Side-chain substitutions in a minibinder against a DksA/TraR C4-type zinc finger protein

The site posed a problem of mixed chemistry. On this Microbacteriaceae zinc finger protein, a mostly helical surface placed small hydrophobic patches among acidic and arginine-rich stretches, so the 72-residue, two-helix binder had to cover nonpolar groups without stranding nearby charges. All structures and binding changes here were computed, and none was checked by measurement.

Target sequence: MRFSDARLEGFREQLLSQQRVTEQLMADLGSDIRLIVEARHDSNVDDEHDPEGATIAFERSQTDALLKQSTQRLGEISAALRRIDLGTFGTCVNCGQQIAVARLDARAYAATCIDCAR

Starting binder: VKKEAFTAIEALQDQLMYDMMRQIRRIKKKAKKAGGSSSKAKKKARKKIRKLKRIYFALQNILEKILKKLLN

The predicted pose of the binder on its target:
């Protein structure tokens, strides 16, 4: 089933809103990395064992993982917006079947049907 | 039943991400209000954010395991 122009515009608005939110998270994570790096400068991070340095390394790892996750999410959102422009939104990119409407309502950036995600 | 559960878990994963982000922003805003450049307030905020991120990843790991089981 093809979506109406009004329904597609609803999905576009959802995706644009999610894009803005995700971009803000990435900016926040970028500032967190700068603060983590500056904390390393402010603390004595000699080659010896450093409990503050171990905490800083852990914080960096968490932040890097979130940046990777957010970057992937932005790519997925951008691809979904392109599918709206191309007229292919709602079609599984793997098998060509329609993606269930309930899945798109919950996750507008979904590129595959559940069967292909299996 | 399995497809509905799969969709619900995916929606929950997305909600957790946005909830974590809102909480991080709230923690930073509160720390700014409390002391501006105070290193004590900044250190307290960093500890809260680190714990929140840890909880987030722990929950996401559980949800990913459930999703993998639903794919089988």
């Amino acid at each position: 089933m093809r979506f109406s122009d009004a329904r597609l515009e609803g999905f576009r608005e959802q995706l644009l809103s999610q894009q803005r939110v995700t971009e803000q998270l990435m900016a926040d994570l970028g500032s967190d990395i700068r603060l983590i790096v500056e904390a390393r400068h402010d603390s004595n991070v000699d080659d010896e064992h450093d409990p503050e340095g171990a905490t800083i390394a852990f914080e960096r790892s968490q932040t890097d993982a979130l940046l990777k996750q957010s970057t992937q999410r932005l790519g997925e959102i951008s691809a979904a917006l392109r599918r709206i422009d191309l007229g292919t939104f709602g079609t599984c990119v793997n098998c060509g079947q329609q993606i269930a409407v309930a899945r798109l309502d919950a996750r507008a950036y979904a590129a595959t049907c559940i069967d292909c995600a299996r | 039943v399995k497809k509905e559960a799969f969709t619900a878990i995916e929606a929950l994963q997305d909600q957790l991400m946005y909830d974590m982000m809102r909480q991080i922003r709230r923690i930073k805003k509160k720390a700014k209000k409390a002391g501006g450049s105070s290193s004590k307030a900044k250190k307290k905020a960093r500890k809260k954010i680190r714990k929140l991120k840890r909880i987030y990843f722990a929950l996401q790991n559980i949800l990913e395991k459930i999703l993998k089981k639903l794919l089988n």

Variant 1. Computationally, the binder carrying Phe6Leu/Arg54Tyr/Phe57Trp bound less favorably than the starting design, which remained the parent sequence. Leu6 still lay against target Ile114, and Tyr54 reached target Phe58. Trp57 kept target Ala65 and Leu66 but lost Gln62. The larger ring may have fitted less well, although no substitution was tested alone.

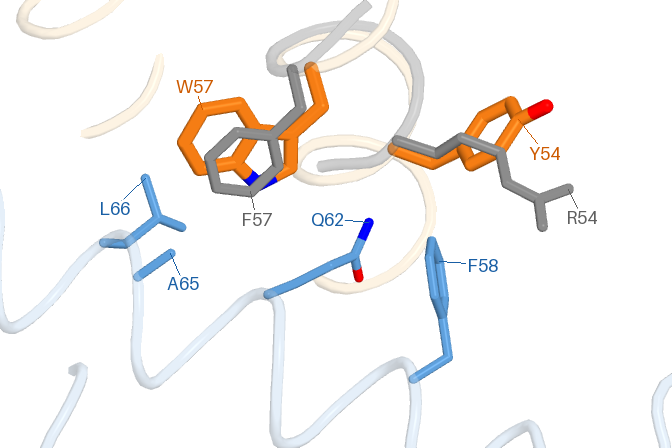
Phe57Trp and Arg54Tyr beside target Phe58, Gln62, Ala65 and Leu66, with old side chains gray, new ones orange and target residues blue. These views use one predicted model apiece and draw its polar contacts as dashes; the text goes by what most predictions agree on, which may be fewer bonds.

Variant 2. Glu10Lys/Lys53Arg/Tyr56Leu greatly weakened predicted binding and was dropped. No reliable complex emerged, so only the old contacts could be read. Glu10 had paired with target Arg103 and Arg107, Lys53 with target Asp32, and Tyr56 had hydrogen-bonded to target Gln69. Placing a positive charge beside two arginines was a plausible cause.

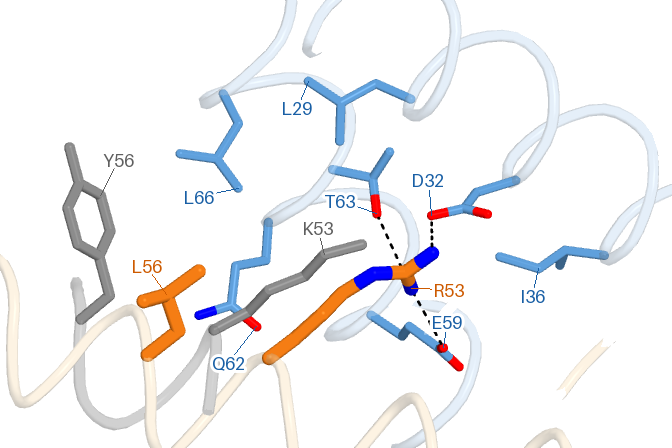
Lys53Arg and Tyr56Leu near target Asp32, Gln62, Thr63 and Leu66.

Variant 3. Engineered into the parent sequence, Phe6Asn/Ala11Pro/Lys53Arg sharply loosened modelled binding and was discarded. Again the binder could not be placed with confidence. Asn6 removed a ring that had covered target Ile114, and proline probably disrupted the first helix. Lys53Arg, shared with variant 2, could be neither blamed nor cleared.

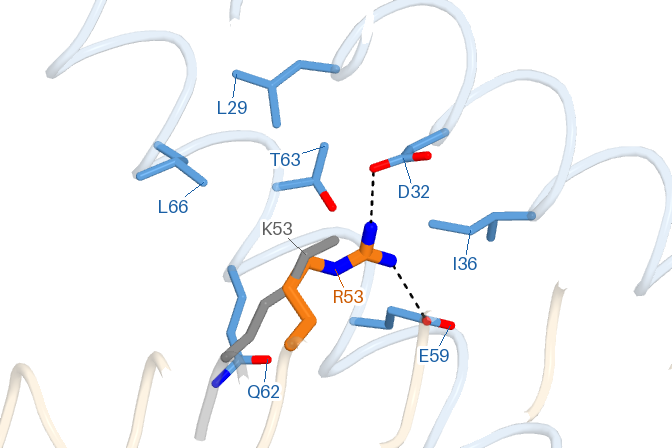
Lys53Arg among target Asp32, Glu59, Gln62, Thr63 and Leu66.

Variant 4. The binder carrying Thr7Ile/Ala45Thr/Leu71Ser was computed to bind more favorably and became the parent sequence. Thr7 had only grazed target Ala102, Arg103, Ala106 and Ile114, whereas Ile7 settled against all but Ala106. Position 45 made no lasting contact, and Ser71 stayed against target Arg118. Better nonpolar packing at position 7 seemed the likeliest explanation, though it was not isolated.

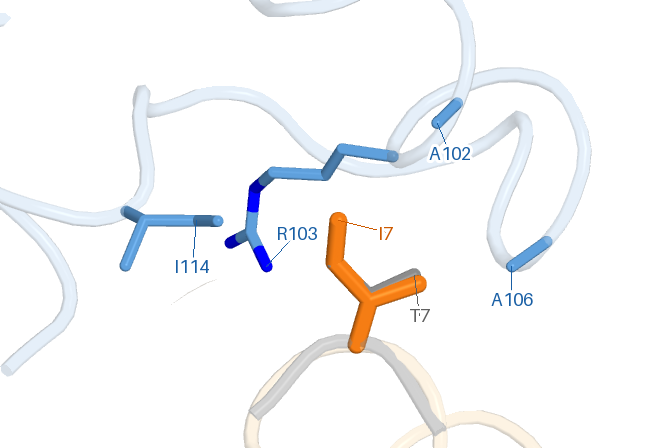
Thr7Ile beside target Ala102, Arg103, Ala106 and Ile114.

Variant 5. Ile7Asp weakened predicted binding substantially, and Ile7 was kept. Aspartate formed a salt bridge with target Arg103 but lost target Ala102, while binder Glu10 lost its backbone hydrogen bond to target Arg107. The new ion pair apparently could not repay the cost of stripping water from a carboxylate in a largely nonpolar patch.

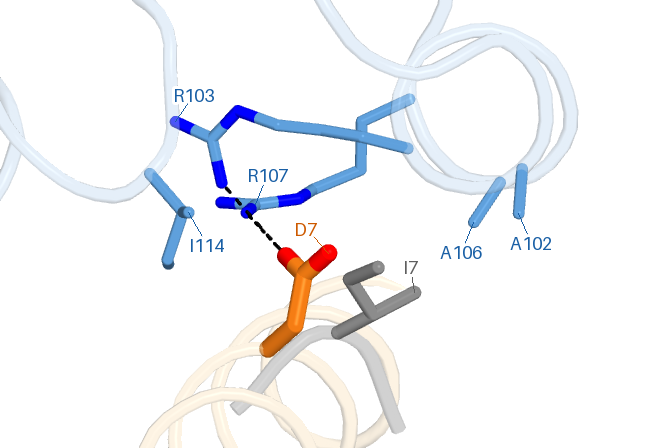
Ile7Asp beside target Ala102, Arg103, Arg107 and Ile114.

Variant 6. Introduced into the parent sequence, Ser71Gln preserved modelled binding but was not adopted. It traded contact with target Arg118 for a hydrogen bond to the backbone of target Ala117, suggesting that this end of the binder could accept either arrangement.

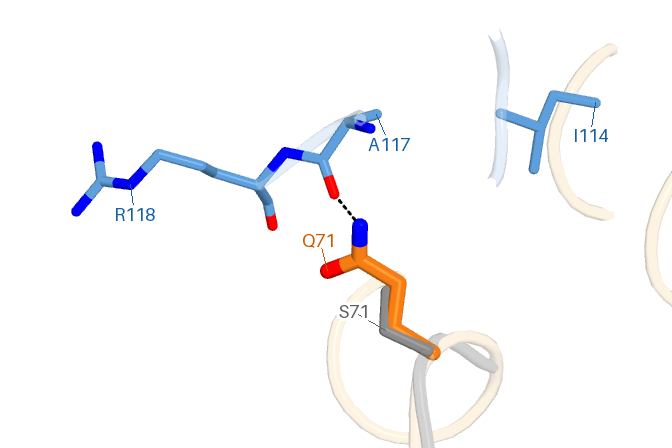
Ser71Gln near target Ile114, Ala117 and Arg118.

Variant 7. Computationally, Met17Phe/Arg50Gln/Lys53Ile compared favorably with the parent sequence and replaced it. Phe17 kept methionine's contacts with target Leu25 and Ser70 and added Thr22, Gln69 and Arg73. Gln50 gave up a salt bridge to target Glu59, which binder Lys47 now engaged, and gained hydrogen bonds to target Gln62 and Thr63. Ile53 lost lysine's bonds to target Asp32 and Thr63 but still rested on Gln62 and Leu66. Broader packing and fewer partly buried charges may both have helped.

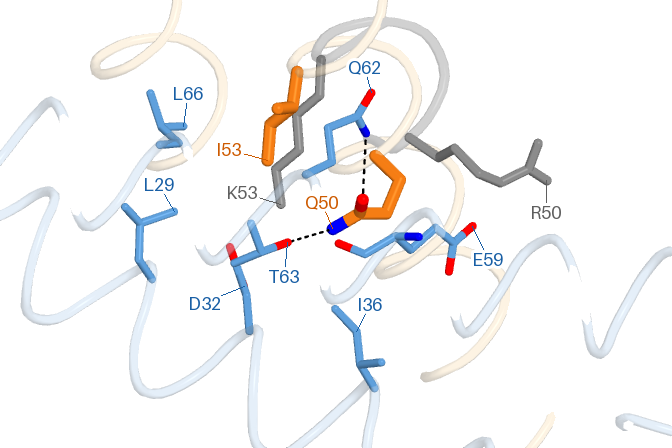
Arg50Gln and Lys53Ile among target Asp32, Glu59, Gln62, Thr63 and Leu66.

Variant 8. Lys28Asp had essentially no effect on predicted binding and was not retained. Lysine had hydrogen-bonded to target Ser31 and the Asp28 backbone and paired with target Asp32. Aspartate lost these bonds and put a like charge near both acids. The contacts did not explain this tolerance, though water may have screened the repulsion.

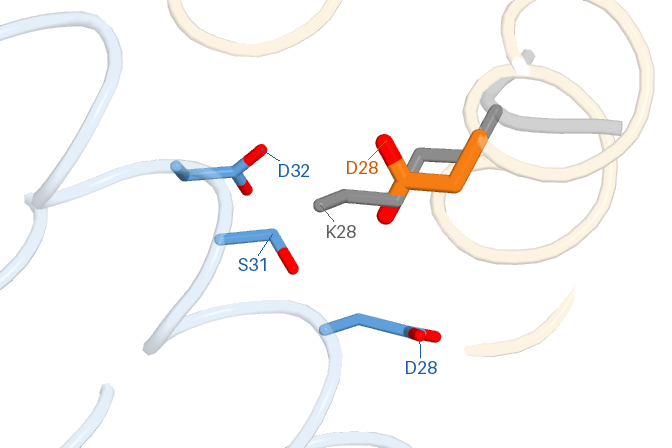
Binder Lys28Asp facing target Asp28, Ser31 and Asp32.

Variant 9. Built into the parent sequence, Arg25Asn/Ile49Tyr/Arg54Ser loosened modelled binding and was set aside. Asn25 scarcely reached target Gln24 and Asp28, where arginine had packed and formed a salt bridge, respectively. Tyr49 kept contact with target Asp32. Ser54 lost a backbone hydrogen bond to target Gln62, and binder Gln50 lost its bonds to that residue too. The combined loss of polar contacts may have been responsible.

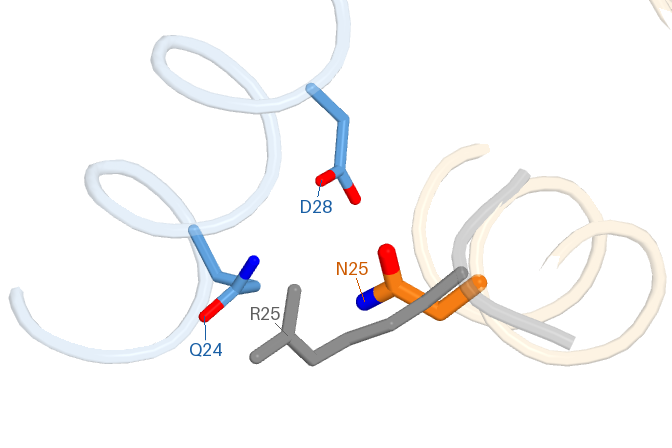
Arg25Asn opposite target Gln24 and Asp28.

Variant 10. The binder carrying Glu10Asp/Gln50Lys/Tyr56Leu was computed to bind far less favorably, so the parent sequence stood. The shorter Asp10 kept both arginine salt bridges but no longer packed against target Arg107. Lys50 exchanged hydrogen bonds to target Gln62 and Thr63 for a salt bridge to Glu59. Leu56 kept target Leu66 but lost Gln69. Ion pairs apparently could not replace close fit, though the blame could not be divided.

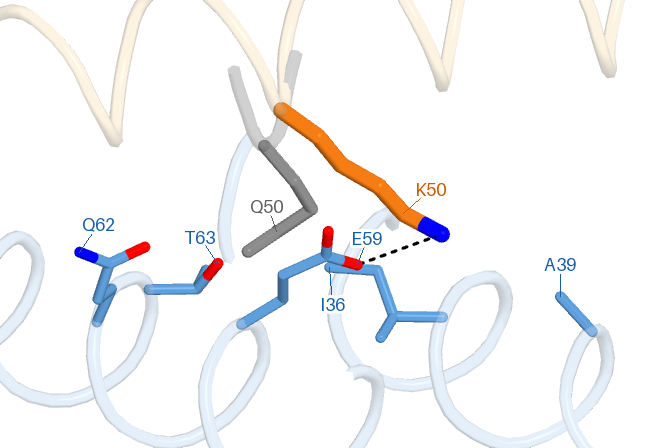
Gln50Lys near target Glu59, Gln62 and Thr63.

Variant 11. Val1Glu/Lys43Arg/Leu70Ala left predicted binding about the same and was not carried forward. Position 1 stayed clear of the target, and position 70 only brushed target Arg118. Arg43 gained a salt bridge to target Glu52, perhaps too peripheral to matter.

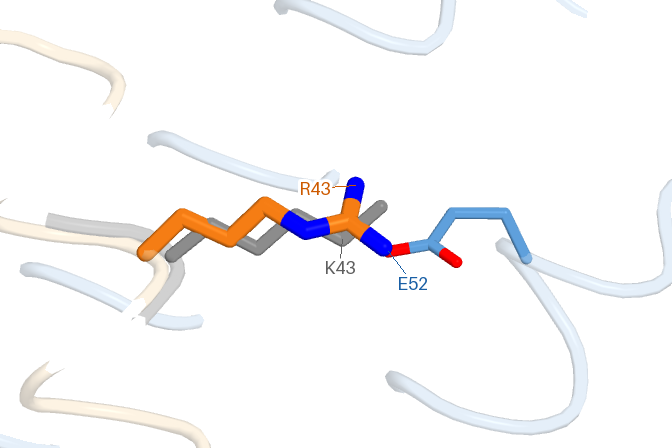
Lys43Arg beside target Glu52.

Variant 12. Engineered into the parent sequence, Phe17Glu/Ile24Ala/Lys47Thr preserved modelled binding and was not adopted. Glu17 replaced the ring's broad packing with a salt bridge to target Arg73, which binder Asp14 relinquished. Ala24 remained marginal, and Thr47 lost the link to target Glu59. New contacts, including binder Met20 against target Leu25, may have compensated. The ring at position 17 thus appeared dispensable.

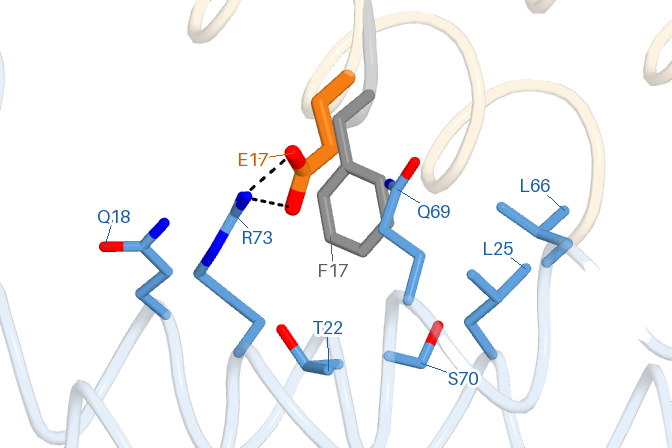
Phe17Glu among target Thr22, Leu25, Gln69, Ser70 and Arg73.

Variant 13. Computationally, the binder carrying Met21Ala bound more favorably and became the parent sequence. Methionine had touched target Val21, Thr22 and Leu25, while alanine touched only Leu25. Binder Lys3 regained a salt bridge to target Asp115, but that had also happened in variants that brought no gain. The contacts alone did not explain the result. Alanine may have relieved crowding or steadied the helix.

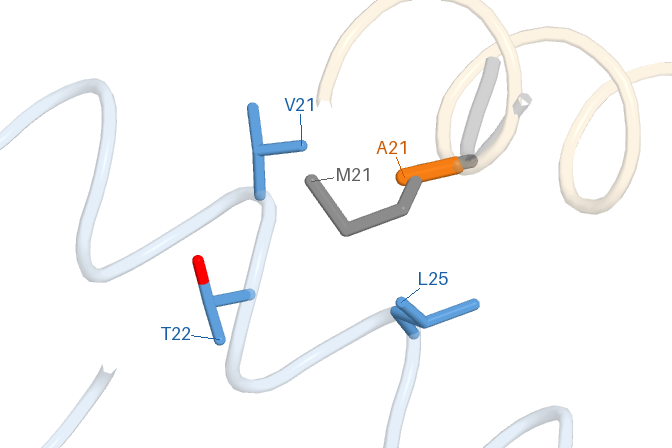
Binder Met21Ala facing target Val21, Thr22 and Leu25.

Variant 14. Arg25Gln/Lys28Met/Lys47Arg had no clear effect on predicted binding and was not kept. Gln25 held target Gln24 but lost the salt bridge to target Asp28. Met28 replaced hydrogen bonds with packing against target Asp28, Ser31 and Asp32, and Arg47 let go of target Glu59. These charge pairings seemed to contribute little, or to be offset by new packing.

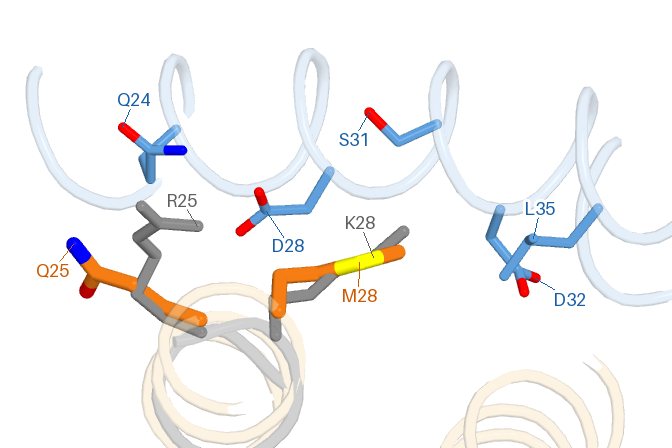
Lys28Met and Arg25Gln near target Gln24, Asp28, Ser31 and Asp32.

Variant 15. Placed in the parent sequence, Asp14Glu maintained modelled binding and was not adopted. Glutamate kept the salt bridges to target Arg73 and Arg107 and the hydrogen bond to target Tyr109. It added packing against Arg107, while binder Glu10 lost its backbone hydrogen bond there. The site appeared to accept either length of acid.

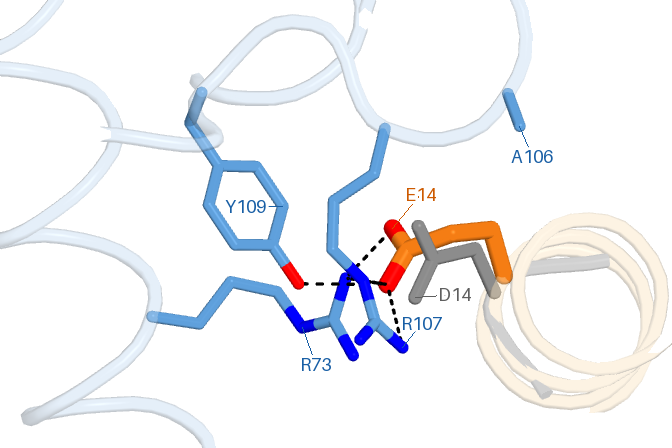
Asp14Glu among target Arg73, Arg107 and Tyr109.

Variant 16. The binder carrying Asp14Glu/Lys47Arg/Gln60Asp was computed to bind comparably, leaving the parent sequence unchanged. Glu14 repeated its contacts from variant 15, Arg47 again failed to hold target Glu59, and Asp60 only skimmed target Gln69. The salt bridge from position 47 again seemed expendable.

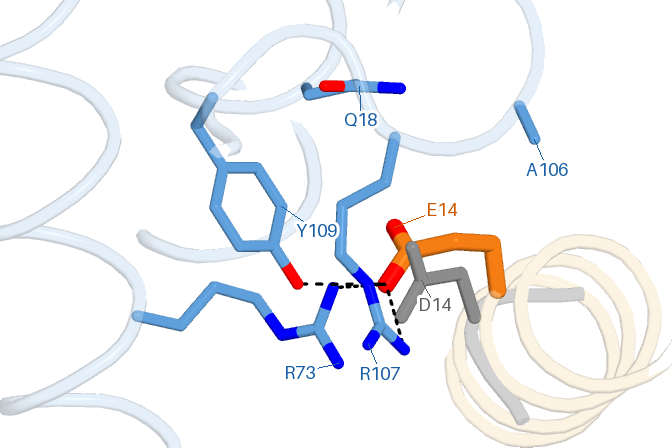
Asp14Glu beside target Arg73, Ala106, Arg107 and Tyr109.

The best design overall was variant 13, carrying Thr7Ile/Met17Phe/Met21Ala/Ala45Thr/Arg50Gln/Lys53Ile/Leu71Ser. It was predicted to bind far better than the starting design, with a confidently modelled interface.

Final binder: VKKEAFIAIEALQDQLFYDMARQIRRIKKKAKKAGGSSSKAKKKTRKKIQKLIRIYFALQNILEKILKKLSN

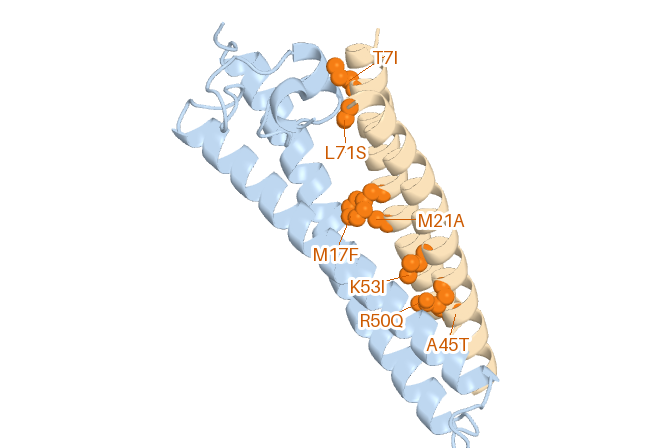
The whole final complex, with the target pale blue, the binder pale orange and side chains that differ from the start as orange spheres.

On the binder's first helix, the predictions favored nonpolar Phe6 and Ile7 against target Ile114, followed by acids facing the target's arginines: glutamate at position 10 and either aspartate or glutamate at 14. Phe17 packed broadly but was replaceable, and small alanine was preferred to methionine at 21, opposite target Leu25. On the second helix, the favored designs had neutral Gln50 bonding to target Gln62 and Thr63, with Ile53, Tyr56 and Phe57 around target Leu66. Evidence for these second-helix choices, and for positions 6 and 10, came only from contacts and combined substitutions.

The clearest thing to avoid was aspartate at position 7. With less certainty, the predictions disfavored proline within the first helix, lysine at 10, arginine at 53 and leucine at 56. Charge pairings from positions 28, 43 and 47 made little apparent difference. Overall, the predictions favored well-fitted packing and hydrogen bonds around the acid–arginine cluster over additional salt bridges.